Substitutions in a nanobody against a Bacteroidales DNA alkylation repair enzyme

An arginine on one of the target's helices stood at the centre of this site, its flat, positively charged head surrounded by nanobody side chains. The target was a DNA alkylation repair enzyme from Bacteroidales, or possibly one domain of it. All structures and outcomes here were computed, and none was measured.

Target sequence: MDIPATIRKIKTELRLAMNGVASAYMRENGMNYKLNFGVELPRLRAIAAEFPADHDLAQALWKEDIRECKLLAAMLQPTGTFYPEIADIWVESMPNAEIAQHTVQNLFCRLPYASQKAYEWIASEDEMFQQCGYLILARLFMQGLRPNERSADEFLDQARTALHASLPVRRAAVSALQKYQTLDETAREAGEKILRETGI

Starting nanobody: QVQLVESGGGLVQAGGSLRLSCAASRSDVSFLDMGWYRQAPGKQRELVADIFSRGIALYADSVKGRFTIARDNAKNTAYLQMNSLKPEDTAVYYCNAKEDDPDGTELWGQGTQVTVSS

Structure prediction before any mutation:
Amino acid sequence: MDIPATIRKIKTELRLAMNGVASAYMRENGMNYKLNFGVELPRLRAIAAEFPADHDLAQALWKEDIRECKLLAAMLQPTGTFYPEIADIWVESMPNAEIAQHTVQNLFCRLPYASQKAYEWIASEDEMFQQCGYLILARLFMQGLRPNERSADEFLDQARTALHASLPVRRAAVSALQKYQTLDETAREAGEKILRETGI
Amino acid sequence: QVQLVESGGGLVQAGGSLRLSCAASRSDVSFLDMGWYRQAPGKQRELVADIFSRGIALYADSVKGRFTIARDNAKNTAYLQMNSLKPEDTAVYYCNAKEDDPDGTELWGQGTQVTVSS
Repeated sequence: MDIPATIRKIKTELRLAMNGVASAYMRENGMNYKLNFGVELPRLRAIAAEFPADHDLAQALWKEDIRECKLLAAMLQPTGTFYPEIADIWVESMPNAEIAQHTVQNLFCRLPYASQKAYEWIASEDEMFQQCGYLILARLFMQGLRPNERSADEFLDQARTALHASLPVRRAAVSALQKYQTLDETAREAGEKILRETGI
Repeated sequence: QVQLVESGGGLVQAGGSLRLSCAASRSDVSFLDMGWYRQAPGKQRELVADIFSRGIALYADSVKGRFTIARDNAKNTAYLQMNSLKPEDTAVYYCNAKEDDPDGTELWGQGTQVTVSS
């Protein structure tokens, strides 16, 4: 595959799909991107379907400082070649919560090591790592994946601290707690206790 | 396309109160998380308050204890009660509504100006 040529084709598709009103709206609303085309997600998924899931393509797309390229990167990245060290690098360069949410949904939560990374990341001092970790756990809990007793204790202890952190981290932790509470009655009671203790 | 319409902004003296409303004109928003953001001139937009579809409310530290977010699902409306207003609260306030699923619906209002004079 000629990666530079493929990226040029993708950018041409983005320009043809560009929504100048949506793009201006995003800039006026303070979304943190260096460049965006305002392409809506249904159209981006259609564009993604025109290209193969390819490691080198996805990595090159992620390096672009363009909203739509980062969204497409997560859609096109195969899980089998996305090693844990690459996941750390992507989070270090994560531009904002929108990209984090979509990257978790389209890629991180499908990784064979997703759970291990999520627990590692919620224990990090870095806010973006914490956000991504809680977003992964929220997705895993939605799938009905129950943590063992040790992991559940770790999650609850970290979440209790996260409820006093910055607002973006608090928001991610609440989302994960609400999903955790759906797993069984013990989880519901444990999550309720933490939320009540925090005054939520 | 569904839109959110903000109202209730205006000019108020420091220490005063305002109540912002955010109404969805043609959609049931009861399943959406709703929130208020603000943007002062030359600054990045910041989340001020968020209320999950299930009713949990979160606040930025700068407004906690002064602002209260609430929702009235029968009216498809969220409210932001802003008490003890300070000049630093001066900004355009934007309503947001979105699904818990990042692939789902996200709606923004056009904004309402709040100006707090000293």

Numbering is sequential along each chain, not by an antibody scheme. That arginine, Arg171, met the binder's Tyr37, Asp50, Phe52 and Leu58 in the starting model, while CDR3 reached toward the target's Gln101, His102 and Gln105. Each step altered the incumbent, the best design so far, and substitutions were kept only if the variant scored above it.

In step 1, P102V outperformed the starting design in silico and became the incumbent. In CDR3, proline had rested against the target's Gln101, His102, Gln105 and Arg139, whereas valine only grazed Gln105, Arg139 and the target's Arg45. The contacts did not explain the gain, though removing proline may have let the loop relax.

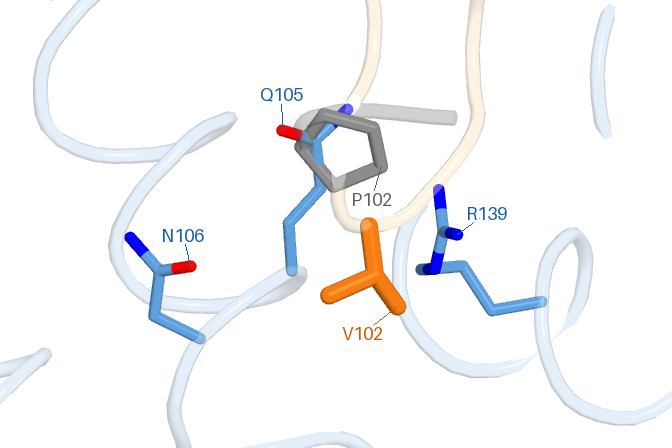
P102V near target Gln105 and Arg139, with the old binder overlaid on the new pose, the old side chain gray, the new one orange and target residues blue. Each close-up shows one of several predicted models, with close polar atoms joined by dashes; some don't hold up in repeat predictions, and the text doesn't count them.

Step 2, D33W, scored far below the incumbent. Asp33 in CDR1 had formed a salt bridge with the target's Arg171, and with tryptophan the complex could not be modelled reliably. The lost charge, the added bulk or both may have been responsible.

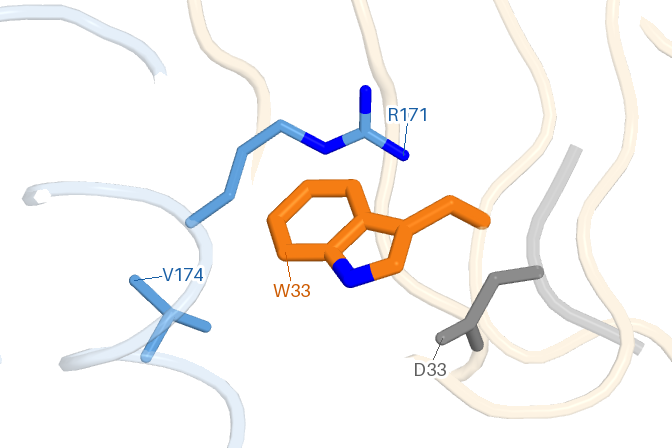
D33W beside target Arg171 and Val174.

D100Y/E106K, both in CDR3, underperformed in silico in step 3. Asp100 had hydrogen-bonded to the target's Ser175 and, through backbone, Arg139. Tyrosine lay against Leu135, Arg171, Ala172 and Ser175, with a backbone bond to Gln101. Lys106 removed a likely repulsion from the target's Glu98 but found no stable partner. Shedding two acids may have suited this largely basic site poorly.

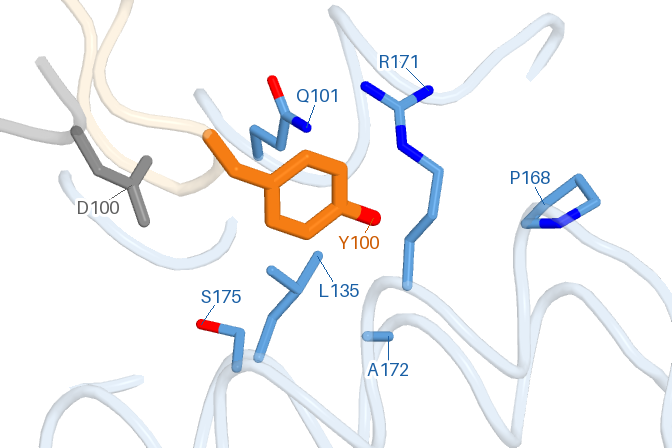
D100Y among target Gln101, Leu135, Arg171 and Ser175, with the old binder overlaid on the new pose.

Step 4 brought F52I/V102I, which fell far below the incumbent. The ring of Phe52 in CDR2 had covered the target's Arg171, Val174, Ser175 and Gln178, while Val102 made only glancing contacts. No dependable pose emerged. Losing the ring seemed the likelier cause, but the pair left that open.

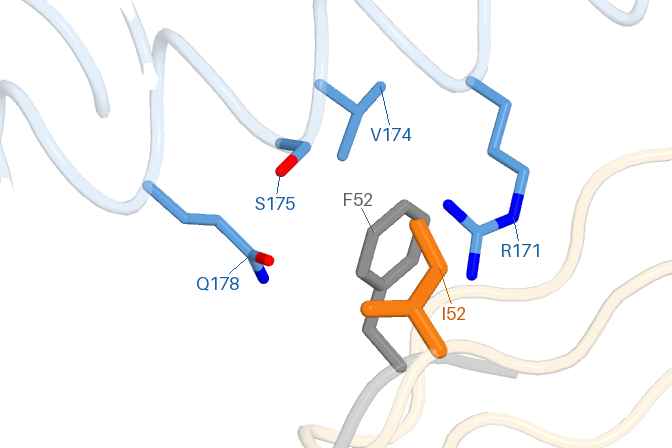
F52I facing target Arg171, Val174, Ser175 and Gln178.

With D50Y/D103P, step 5 scored above the incumbent and replaced it. Tyr50 in CDR2 gave up aspartate's salt bridge with the target's Arg171 but stayed against that side chain, where an aromatic ring can attract a positive charge. In CDR3, Asp103 had only brushed the target's Arg45, whereas proline settled on Gln101, His102 and Gln105. The binder's Asp101 also gained a hydrogen bond to Ser175.

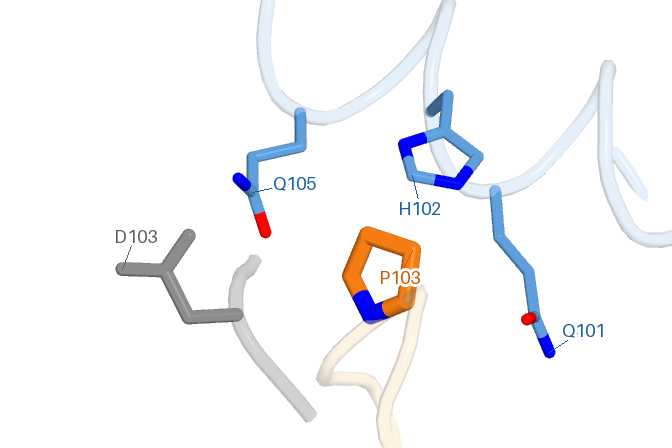
D103P near target Gln101, His102 and Gln105, with the old binder overlaid on the new pose.

L58E/D100E underperformed heavily in silico in step 6. Leu58 in CDR2 had nestled among the target's Leu167, Val174 and the stems of Arg170 and Arg171, and Asp100 had bonded to Ser175 and Lys179. The variant had no convincing placement. Burying a charge in that greasy patch was plausibly costly, although the longer acid at 100 may have contributed.

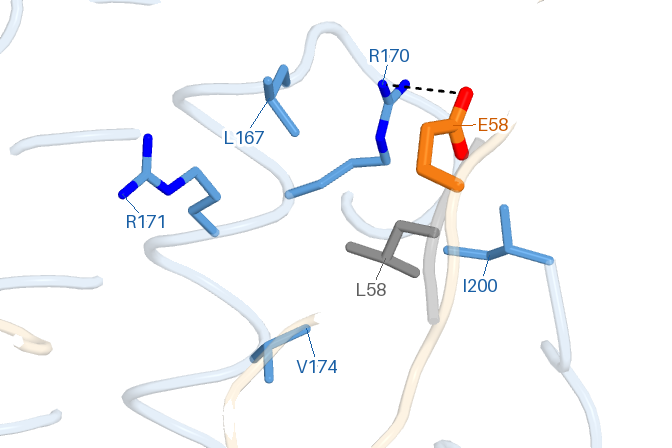
L58E among target Leu167, Arg170, Arg171, Val174 and Ile200.

In step 7, Y50F/F52Y scored far below the incumbent. Phe50 still lay on the target's Arg171. Tyr52 hydrogen-bonded to that arginine's backbone and kept Val174, Ser175 and Gln178, but no longer packed against Arg171, and the binder's Arg54 lost its packing on Gln178. Shifting a hydroxyl between the rings apparently disturbed a close fit.

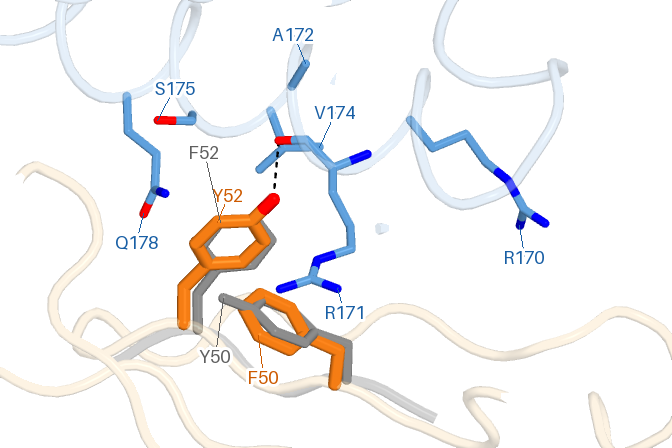
Y50F/F52Y around target Arg171, Val174, Ser175 and Gln178.

Step 8, D101S/P103S, also underperformed by a wide margin in silico. Asp101 in CDR3 had tied the loop to the target's Arg139, Ser175 and Lys179, the last by a salt bridge, while serine merely skimmed Gln101. Ser103 exchanged proline's packing for a backbone bond to Gln105. The pose shifted and the binder's Asp100 lost Ser175, suggesting a loosened loop.

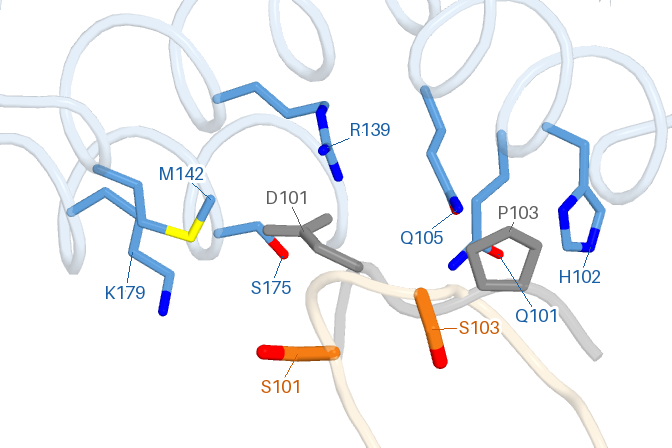
D101S/P103S near target Gln101, Gln105, Arg139, Ser175 and Lys179.

The reversion Y50D scored below the incumbent in step 9. Aspartate restored its salt bridge with the target's Arg171, and the binder's Asp33 regained one too. Because this substitution came alone, it showed that the predictions preferred tyrosine here, perhaps because a ring covered the arginine better than another acid.

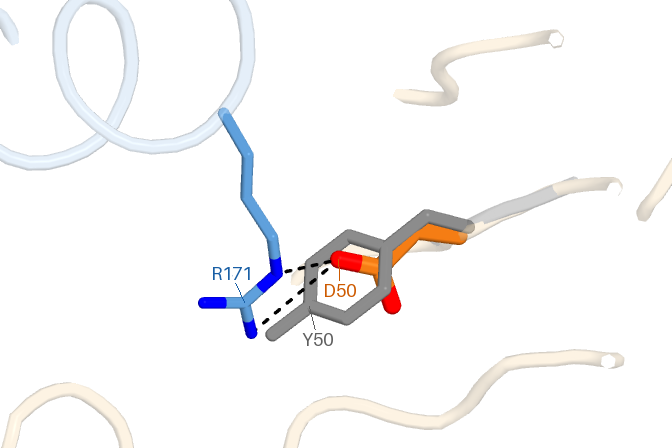
Y50D beside target Arg171.

Step 10 introduced F52M/L58V and landed far below the incumbent. Both original CDR2 residues had pressed on the target's Arg171 and Val174, and no trustworthy pose survived their replacement. A flexible methionine and a shorter valine were still hydrophobic, so shape probably mattered as well.

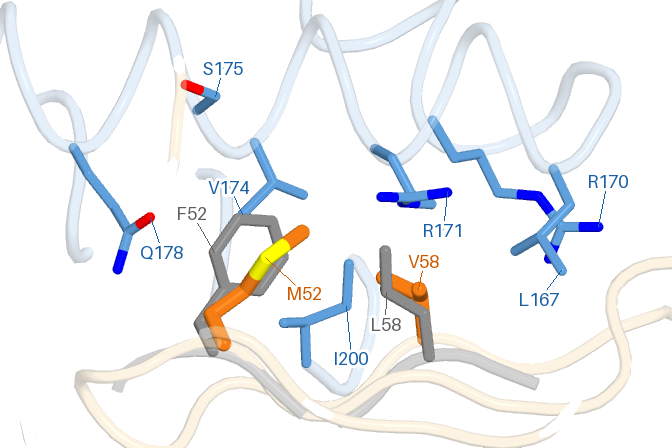
F52M/L58V facing target Leu167, Arg171, Val174 and Ser175.

F52S/R54M, in step 11, underperformed sharply in silico. Serine replaced the ring's broad contact with one hydrogen bond to the target's Gln178. Met54, also in CDR2, still touched Gln178 but lacked arginine's hydrogen bond to Gln181. The small serine presumably left much of the helix uncovered.

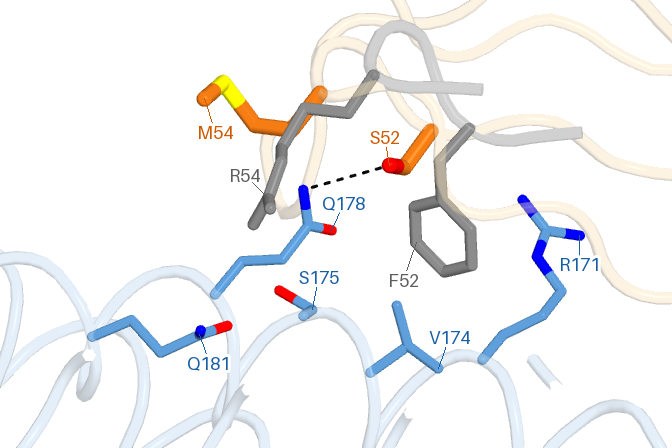
F52S/R54M near target Val174, Ser175, Gln178 and Gln181.

In step 12, F52L alone scored far below the incumbent. Leucine retained the target's Val174 but lost Arg171, Ser175 and Gln178. This isolated the importance of the binder's Phe52, whose flat ring seemed to span the helix as a branched side chain could not.

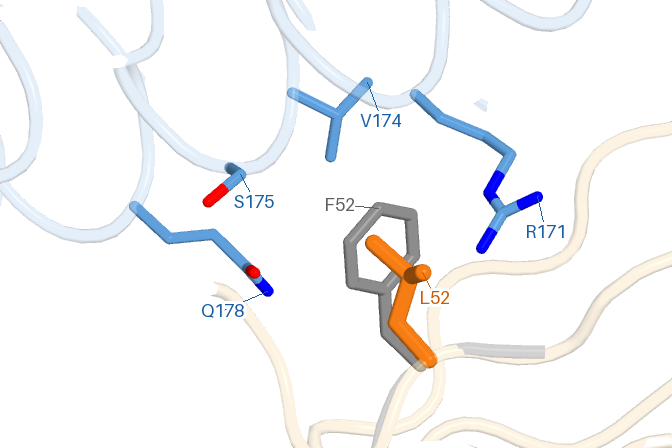
F52L facing target Arg171, Val174, Ser175 and Gln178.

For step 13, R54E/D101F underperformed severely in silico. Arg54 had contacted the target's Gln178 and Gln181, and Asp101 had engaged Arg139, Ser175 and Lys179. The variant could not be placed with confidence. A bulky ring may have fitted the aspartate's polar niche badly, but the charge reversal at 54 could not be excluded.

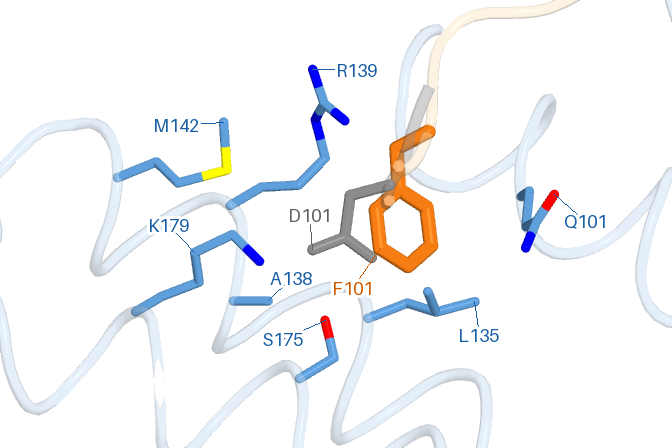
D101F near target Arg139, Met142, Ser175 and Lys179, with the variant overlaid on the earlier pose.

Step 14, Y59V, scored about level with the incumbent and was not kept. This CDR2 position hydrogen-bonded to the target's Arg170 through its backbone with either residue, which probably explained the tolerance. The binder's Asp101 picked up contact with Met142, to no evident benefit.

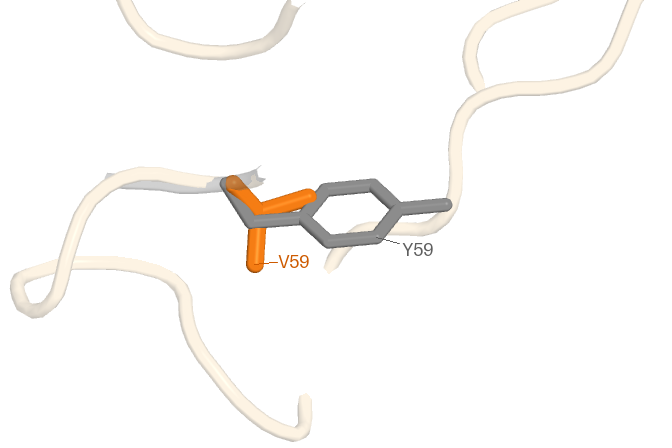
Y59V, with no target residue close enough to be drawn.

Y50W/R54S outperformed the incumbent in silico in step 15 and was carried forward. Tryptophan offered a larger ring to the target's Arg171. Ser54 hydrogen-bonded to Gln178, replacing arginine's packing there and its bond to Gln181. The binder's Phe52 lost Gln178, and Asp101 gained Met142. Broader aromatic cover or one fewer positive charge could each have helped.

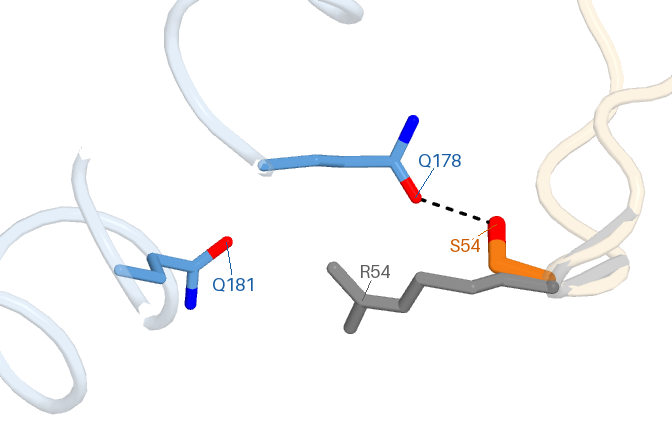
R54S beside target Gln178 and Gln181.

In step 16, W50Y/P103D scored below the new incumbent. Tyrosine stayed on the target's Arg171, but Asp103 gave up proline's packing on Gln101, His102 and Gln105 for faint contact with Gln105 and the target's Arg45. Hydrogen bonds from the binder's Arg45, Asp101 and Trp108 to Glu28, Ser175 and Tyr25, respectively, also disappeared. Neither substitution could be blamed alone.

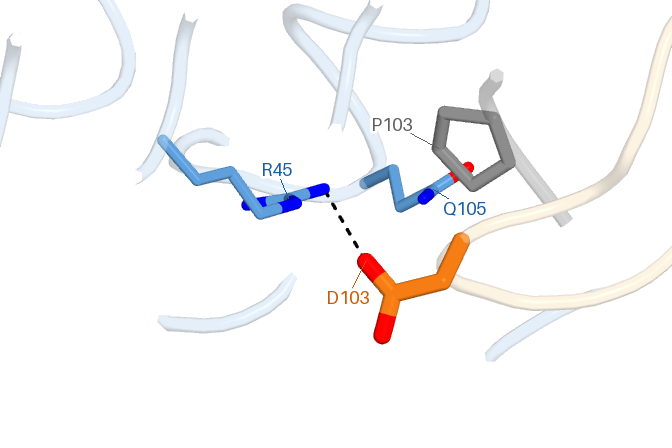
P103D near target Arg45 and Gln105, with the old binder overlaid on the new pose.

Step 17, Y59S/P103D, outperformed the incumbent in silico and took its place. Ser59 kept the backbone bond to the target's Arg170, and this time Asp103 traded proline's packing for a salt bridge with the target's Arg45. Framework residues Tyr37, Gln44 and Ala60 gained contact with Met31, Asn32 and Leu167, respectively, although the binder's Arg45 and Asp100 lost hydrogen bonds. The nanobody seemed to have reseated, so the value of Asp103 probably depended on its surroundings.

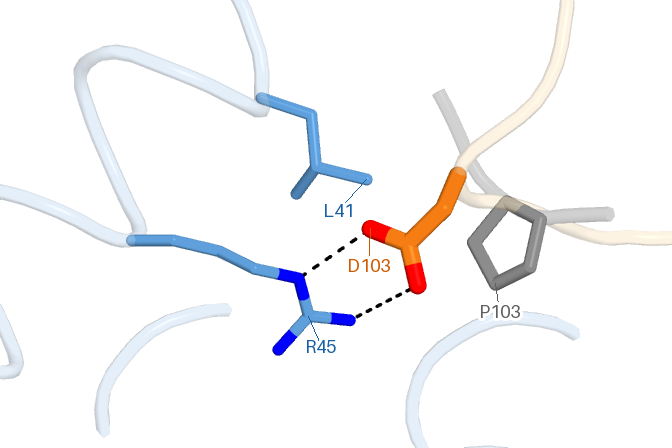
P103D near target Leu41 and Arg45, with the old binder overlaid on the new pose.

I56K/S59Y scored far below the incumbent in step 18. Ile56 in CDR2 had sat against the target's Val174, Gln178 and Ile200. Lysine formed a salt bridge with Glu192 and touched Leu195 and Ile200, but left Val174 and Gln178. Tyr59 kept the backbone bond, while the three new framework contacts vanished. The salt bridge apparently could not repay the lost packing.

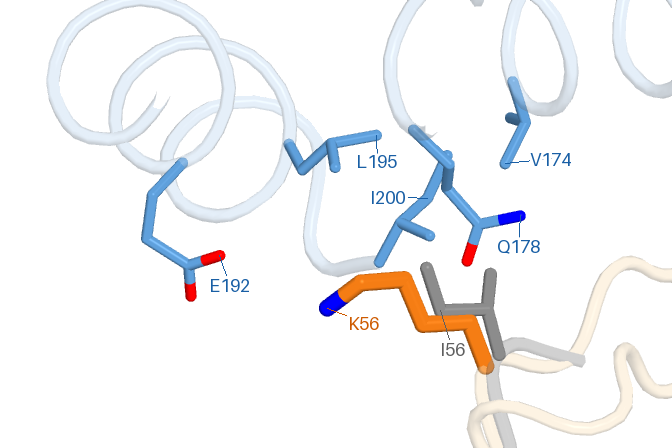
I56K among target Val174, Gln178, Glu192, Leu195 and Ile200.

The best design came from step 17 and carried D50W/R54S/Y59S/P102V, with position 103 back at aspartate. It scored far above the start, and its interface was predicted with confidence.

Final nanobody: QVQLVESGGGLVQAGGSLRLSCAASRSDVSFLDMGWYRQAPGKQRELVAWIFSSGIALSADSVKGRFTIARDNAKNTAYLQMNSLKPEDTAVYYCNAKEDDVDGTELWGQGTQVTVSS

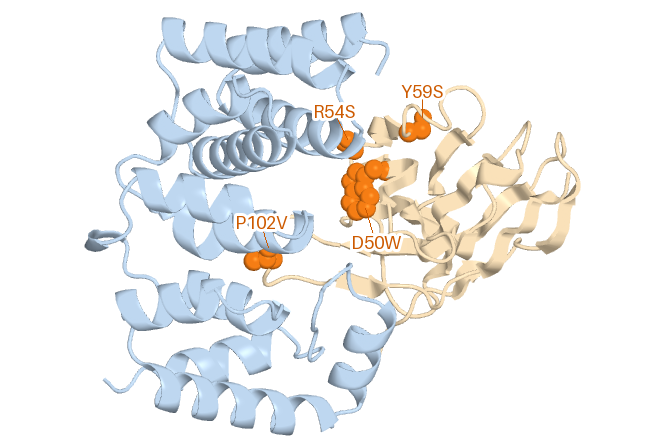
The final complex, with the target pale blue, the binder pale orange and side chains that differ from the start as orange spheres.

Overall, the predictions favored a close-fitting hydrophobic cover for the target helix bearing Arg171 and Val174. The binder's Phe52 had the firmest support, since every variant replacing it fared far worse. Position 50 did better with tyrosine than aspartate, and the best design had tryptophan there. Leu58 and Ile56 completed the cover, though they were only changed in pairs. Serine was accommodated at 54, where it bonded to Gln178, and at 59, which bonded through its backbone.

Around that core, the predictions favored acids facing the target's basic residues. In the best design, the binder's Asp61 paired with Arg170, Asp100 with Arg139 and Lys179, and Asp103 with the target's Arg45, while Val102 lay on Gln101, His102 and Gln105. The predictions argued against tryptophan at 33 and, less directly, against charges at 56 or 58 and removing the aspartates at 100 or 101. An extra salt bridge did not reliably improve predicted binding when it came at the expense of packing.